# Changing a minibinder against bacterial topoisomerase II

The target is bacterial topoisomerase II, possibly a single domain of it. All structures and effects described here come from computational prediction, not measurement.

Target sequence: MARNQVIRFKLYLSYDQFLAVYQGIANTVNVRADDGRRIQFPASKIQRFLTKDGIQGYFEMELTPHNKFVAINRIA

Starting binder, 90 residues: NEENNDVTLTLKPEKPTPVSILMRAVYRFFGVIFDALRAAKKRASGSKAAVALIDRLFDAKLDVYKGILEILDELDEDNEVTLTEDELSQ

Structure prediction before any mutation:
Amino acid sequence: MARNQVIRFKLYLSYDQFLAVYQGIANTVNVRADDGRRIQFPASKIQRFLTKDGIQGYFEMELTPHNKFVAINRIA
Amino acid sequence: NEENNDVTLTLKPEKPTPVSILMRAVYRFFGVIFDALRAAKKRASGSKAAVALIDRLFDAKLDVYKGILEILDELDEDNEVTLTEDELSQ
């Protein structure tokens, strides 16, 4: 019985950096998580946190045991 | 906090599905609008009233955009995430 994974990472993207997504230049976020692993996920998964000041926060992402996205929440 | 600060944005090839095609079209459409508003803001930088109005328009458009994409993201069933272990084993 496999359990879902919980991955935590700090993410800072300026608004100008995130515009690359809207311009079709990028579609994937790559960041190093707290546990030292590098996580790559679709940029659409964090777009709801976007403001005029970009995306800033400490996030917790839940994945299935097969690395499928379940949820993401800003926890700080 | 003991977190890393190494973030990058990359472009991965996407499988063409109806949802992914529509999501990309929405990205491109709103990207053009956001670029135009930023350019207008630069031209109007000498007027605080104009800048404030443009910022308000930006916020309103951003809210619409985010709502549309959240709906499309709920329809997207392929939500693959890649985890890479420490590089010592690669």

The binder's first strand pairs with target N27, T28 and N30, and its second with target R38 and Q40. Beside these backbone hydrogen bonds, binder V7, L9, V81 and L83 rest on largely hydrophobic surfaces. Helix 1 faces target Y15, V21 and Y22, while helix 2 runs along the target from S44 to K52. Below, residues belong to the binder unless marked as the target's.

## Variant 1

R38Y/D86T scores level with the starting design. Y38 still lies against target Y15, and a hydrogen bond replaces the salt bridge to target D16, so that charge pair seems dispensable. T86 gives up only a glancing contact with target G36.

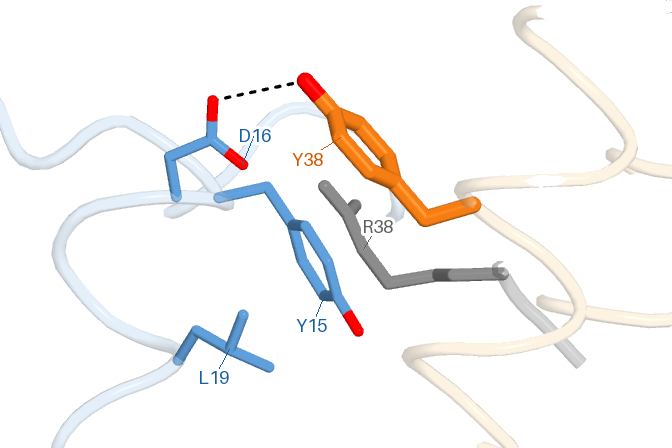
R38Y near target Y15, D16 and L19, with the old side chain gray, the new one orange and target residues blue. Only one of the repeated predictions is pictured each time, with dashes for its possible hydrogen bonds; the text follows the consensus of the predictions, so the two can differ.

## Variant 2

With F58Y/L69M, the modelled interaction holds steady. On helix 2, Y58 keeps target K52 but loses target Y15, and the flexible M69 covers target Q47 as leucine did.

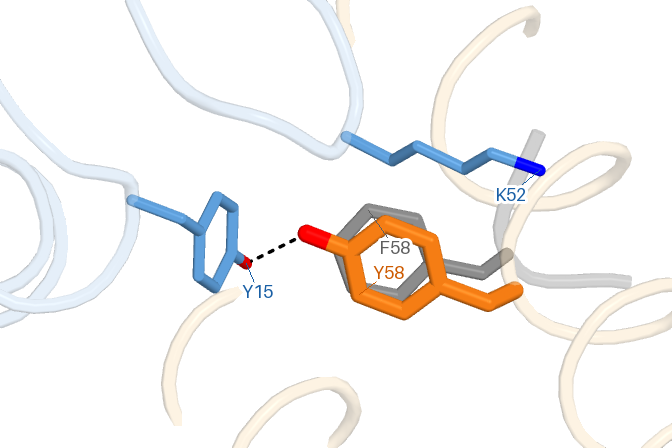
F58Y with target Y15 and K52.

## Variant 3

V7M/Y65M has no clear predicted effect. The longer M7 retains target L11, L13 and V31 and adds Y12, suggesting spare room beside the first strand. Position 65 only grazes the target with either side chain.

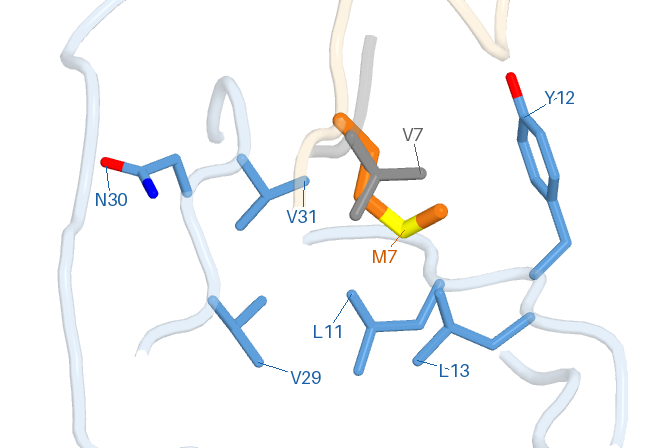
V7M among target L11, Y12, L13 and V31.

## Variant 4

E70A/T84K scores about the same as the start. A70 drops the contact with target R48 at no evident cost. K84 still pairs with target R38 through the backbone, a bond that needs no particular side chain.

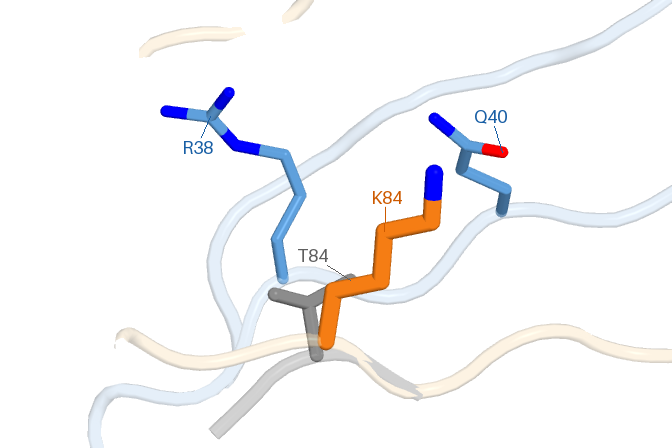
T84K beside target R38 and Q40.

## Variant 5

N4M/G31P/E85Q leaves predicted binding much as it was. Position 4 has no stable partner before or after. P31 gains contact with target Y22, while Q85 draws back from target R37.

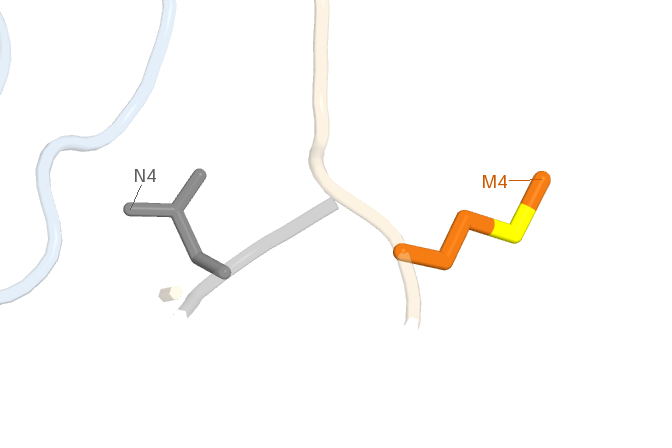
N4M, with the old binder laid onto the new pose and no target residue close enough to draw.

## Variant 6

N4D/F58M also scores alongside the start. D4 finds no lasting contact, and M58 loses target Y15 and only brushes target K52. The ring at 58 appears unnecessary in this setting.

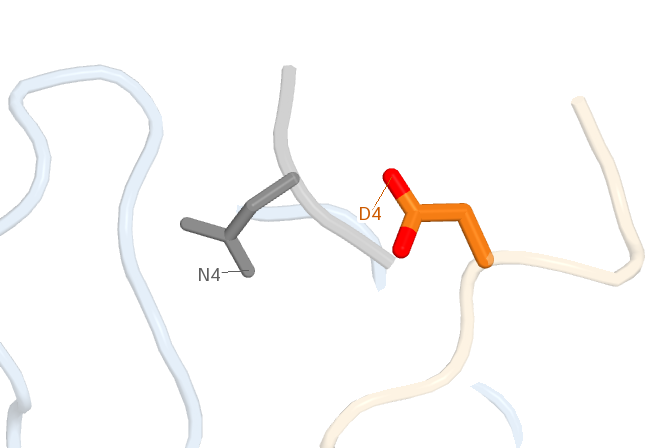
N4D, with the old binder laid onto the new pose and no target residue within drawing range.

## Variant 7

For F34M/E77Y/E80Y, the modelled interaction is essentially unchanged. M34 gives up the aromatic contact with target Y22, Y80 settles against target K68, and Y77 stays clear. The loss and gain may offset each other, or both may be minor.

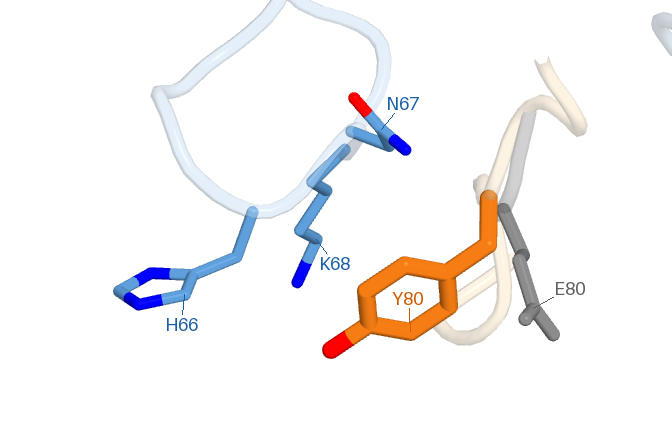
E80Y near target H66, N67 and K68.

## Variant 8

Y27R/L69M/T82E is predicted to improve binding greatly and becomes the running best. R27 still lies against target V21 and Y22 but adds a hydrogen bond to target Q47, a job suited to arginine's long stem and polar tip. E82 keeps its backbone pairing with target Q40 and adds another hydrogen bond to it. M69 stays on target Q47, and L9 now reaches target V21.

The new hydrogen bonds are a plausible explanation, since L69M also appeared in the neutral variant 2, but no change is isolated.

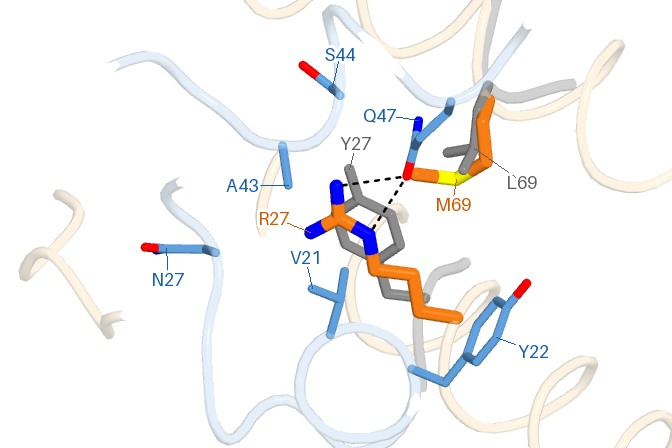
Y27R and L69M around target V21, Y22, S44 and Q47.

## Variant 9

F34M/F58Y/D86L scores far below the new running best. In that design, D86 forms salt bridges with target R32 and R38; uncharged L86 cannot, and touches target G36 instead. M34 loses target Y22 and most contact with Y15, while Y58 keeps its partners. The new hydrogen bonds from R27 and E82 also disappear.

The lost salt bridges are a likely contributor, though not a proven one. D86T was tolerated in variant 1, when the aspartate had no such bridges to lose.

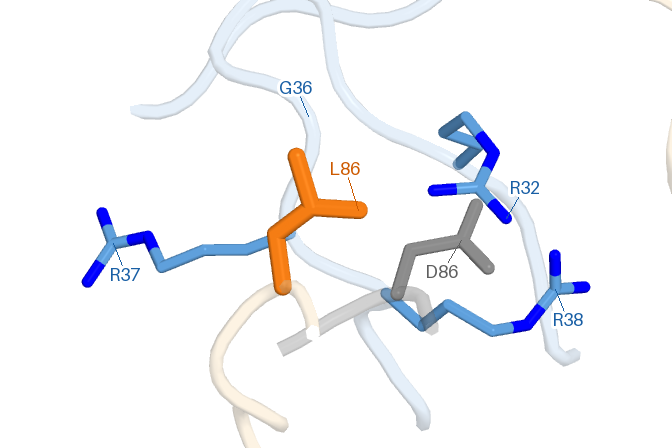
D86L near target R32, G36, R37 and R38.

## Variant 10

With N4D/F58Y, the modelled interaction gets stronger, and both changes join the running best. D4 sits at the fringe of target R32, where a negative charge may help. Y58 keeps target K52 and releases target Y15. Binder R38 trades its salt bridge with target D16 for a hydrogen bond to the backbone of target K52. Each change appeared earlier in a neutral variant, so the gain may depend on their pairing or on the changes from variant 8.

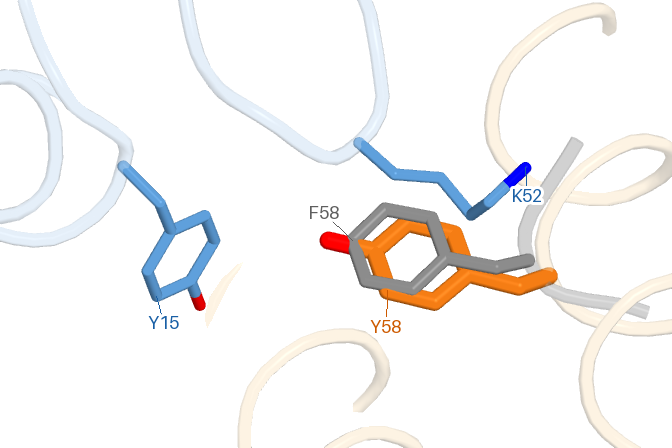
F58Y beside target Y15 and K52.

## Variant 11

V7Q/T10I/K41E is predicted to impair binding severely. Q7 brings a polar amide to a hydrophobic patch, losing target L13 but bonding to the backbone of target Y12. I10 keeps the strand pairing and rests on target T28 and N30. Position 41 has no stable target contact with either charge, yet R28 and F34 on the same helix both lose target Y22.

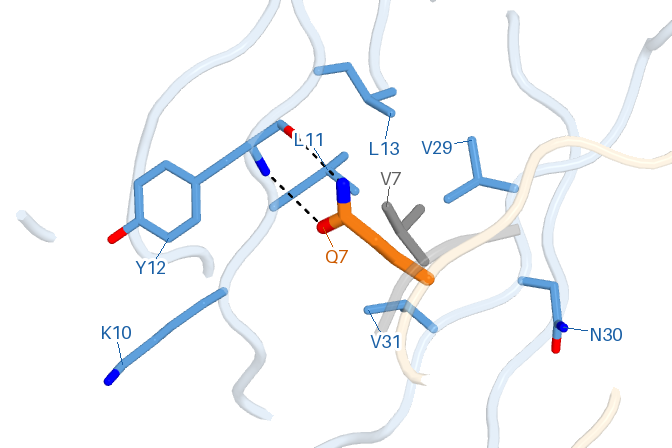
V7Q among target L11, Y12, L13 and V31.

## Variant 12

The modelled interaction gets much weaker with K41E/D78N. Position 78 only skims target P42 and K45 in either form, and E41 has no partner, so direct contacts do not explain the drop. R28 and F34 again lose target Y22, and L9 loses target V21.

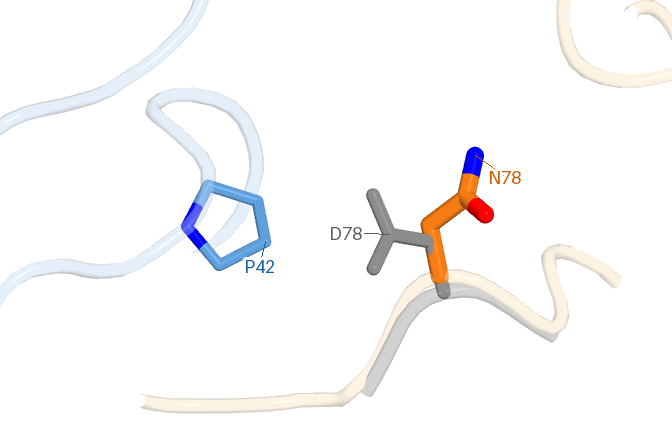
D78N near target P42.

## Variant 13

T10I/K41E falls far below the running best in predicted binding. I10 preserves its backbone bonds and adds contact with target T28. The same contacts with target V21 and Y22 vanish as in variant 12, hinting that the charge reversal at 41 shifts how helix 1 sits.

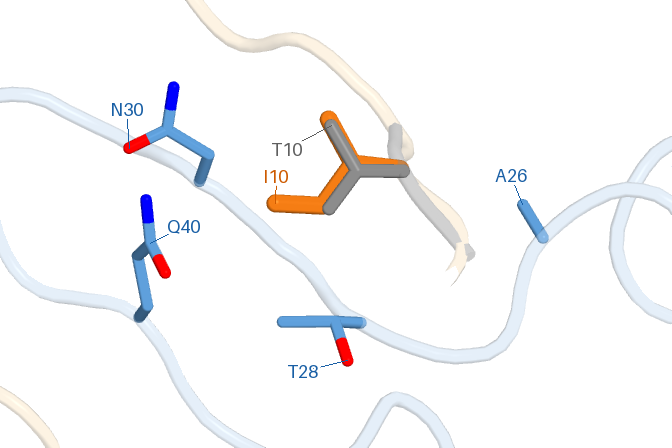
T10I with target A26, T28, N30 and Q40.

## Variant 14

L11M/E85L scores on a par with the running best. M11 covers target I25, A26 and N27 as leucine did. L85 still lies against target R37, apparently needing no negative charge to do so.

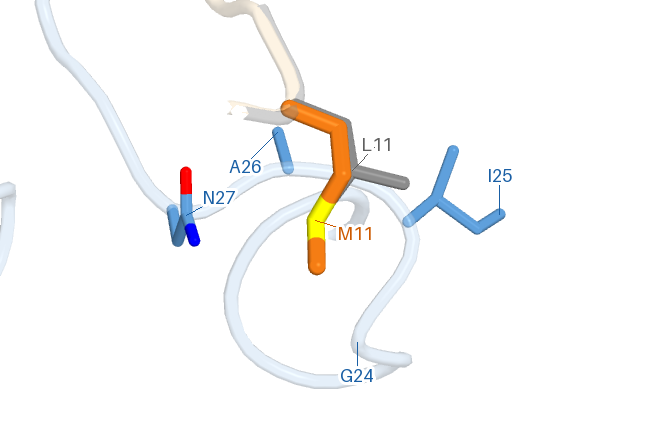
L11M against target I25, A26 and N27.

## Variant 15

T10I/L11M makes no appreciable difference to the modelled interaction. Strand pairing survives, I10 adds contact with target T28 and N30, and M11 keeps its partners. This tolerance of T10I points to K41E as the main liability in variant 13.

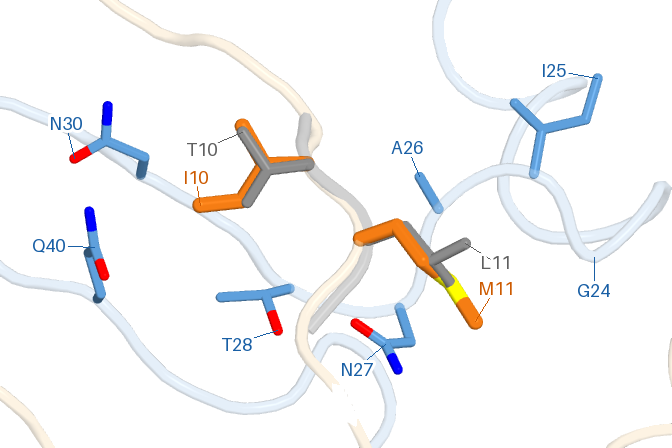
T10I and L11M along target I25, A26, N27, T28 and N30.

## Variant 16

V7Q/K41E scores far below the running best. Q7 again exchanges target L13 for target Y12, while D6 loses its salt bridge to target R38 and L9 loses target V21. Every variant carrying K41E has dropped sharply, so V7Q cannot be judged separately. Because E41 has no stable target contact, its effect is presumably indirect.

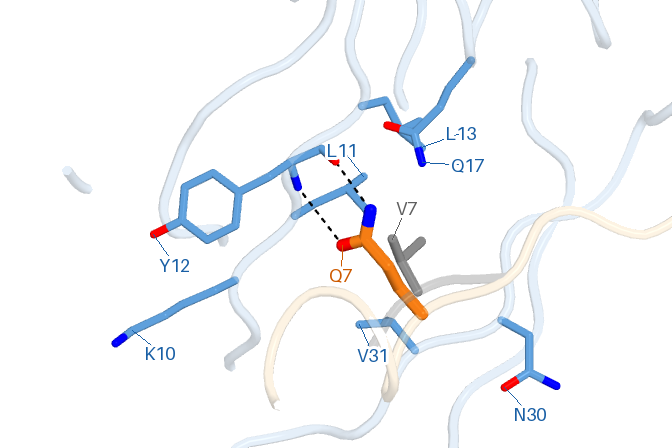
V7Q near target L11, Y12, L13 and V31.

## Variant 17

K12E/D73K/D86S makes the modelled interaction far weaker. E12 retains target N27 and T28. K73 gives up the hydrogen bond to target S44 and the salt bridge to target K45, and places a positive charge near target R48. S86 reduces the salt bridge with target R32 to a hydrogen bond. Removing two acids from basic surroundings probably explains the loss, though their shares are unknown.

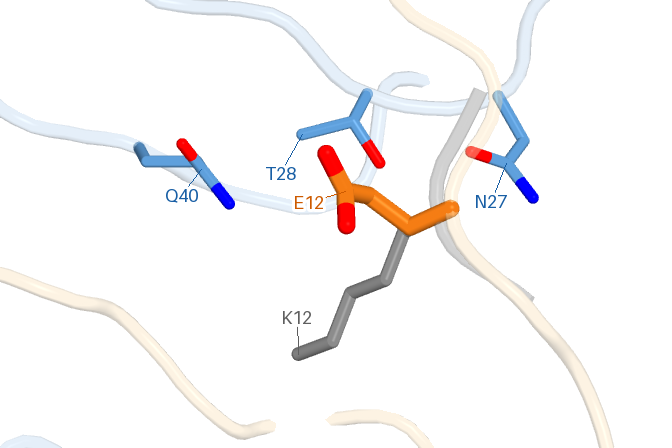
K12E near target N27, T28 and Q40.

## Variant 18

Predicted binding stays about the same with T10A/K12N. Both positions keep their backbone hydrogen bonds, although N12 no longer rests on target T28. This stretch seems to rely mostly on its main chain.

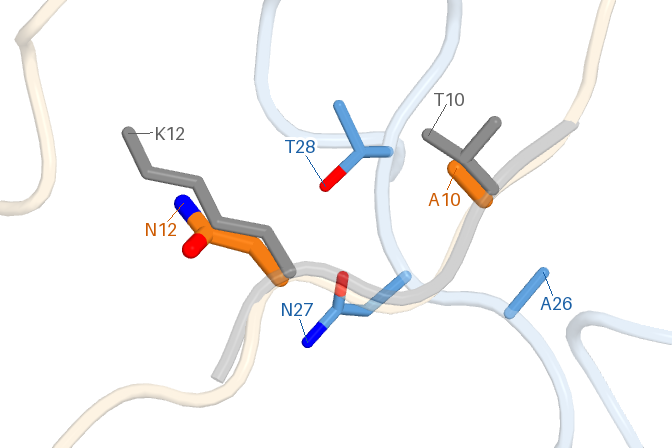
T10A and K12N alongside target A26, N27 and T28.

## Variant 19

E3K/L11M/S89N matches the running best in the prediction. Positions 3 and 89, near the chain ends, have no stable target contact before or after, and M11 again reproduces leucine's contacts.

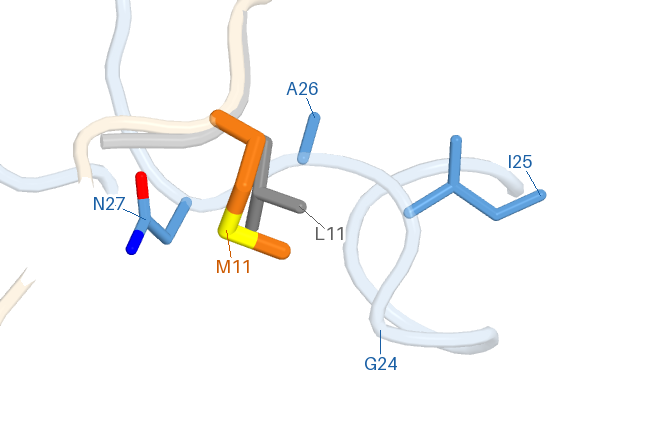
L11M beside target G24, I25, A26 and N27.

## The final design

The overall best is variant 10, carrying N4D/Y27R/F58Y/L69M/T82E. It scores far above the start, and its interface is predicted with confidence.

Final sequence: NEEDNDVTLTLKPEKPTPVSILMRAVRRFFGVIFDALRAAKKRASGSKAAVALIDRLYDAKLDVYKGIMEILDELDEDNEVELTEDELSQ

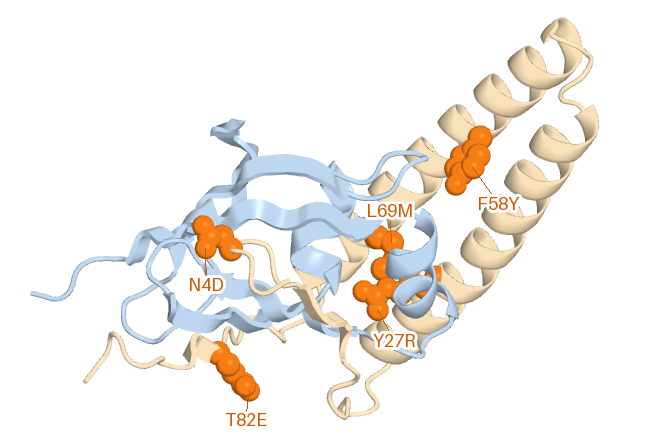
The final complex, with the target pale blue, the binder pale orange and side chains that differ from the start as orange spheres.

## What this target wants

The predictions favor two paired strands, with binder positions 8 and 10 along target N27 to N30, and 82 and 84 along target Q40 and R38. Side chains at 10, 12 and 84 can vary. Hydrophobic V7, L9, V81 and L83 supply the packing alongside, and methionine is tolerated at 7 and 11.

On helix 1, the favored design covers target V21 and Y22 with R27, which also bonds to target Q47, and keeps aromatic F34 against target Y15 and Y22. R27 arrived with M69 and E82, and Y58 with D4, so these are supported as sets.

Acids suit the target's basic patches: D73 at target K45, D86 at target R32 and D6 at target R38. The predictions argue against lysine at 73, against removing D86 once it forms a salt bridge, and most consistently against glutamate at 41, even though that position makes no stable contact with the target.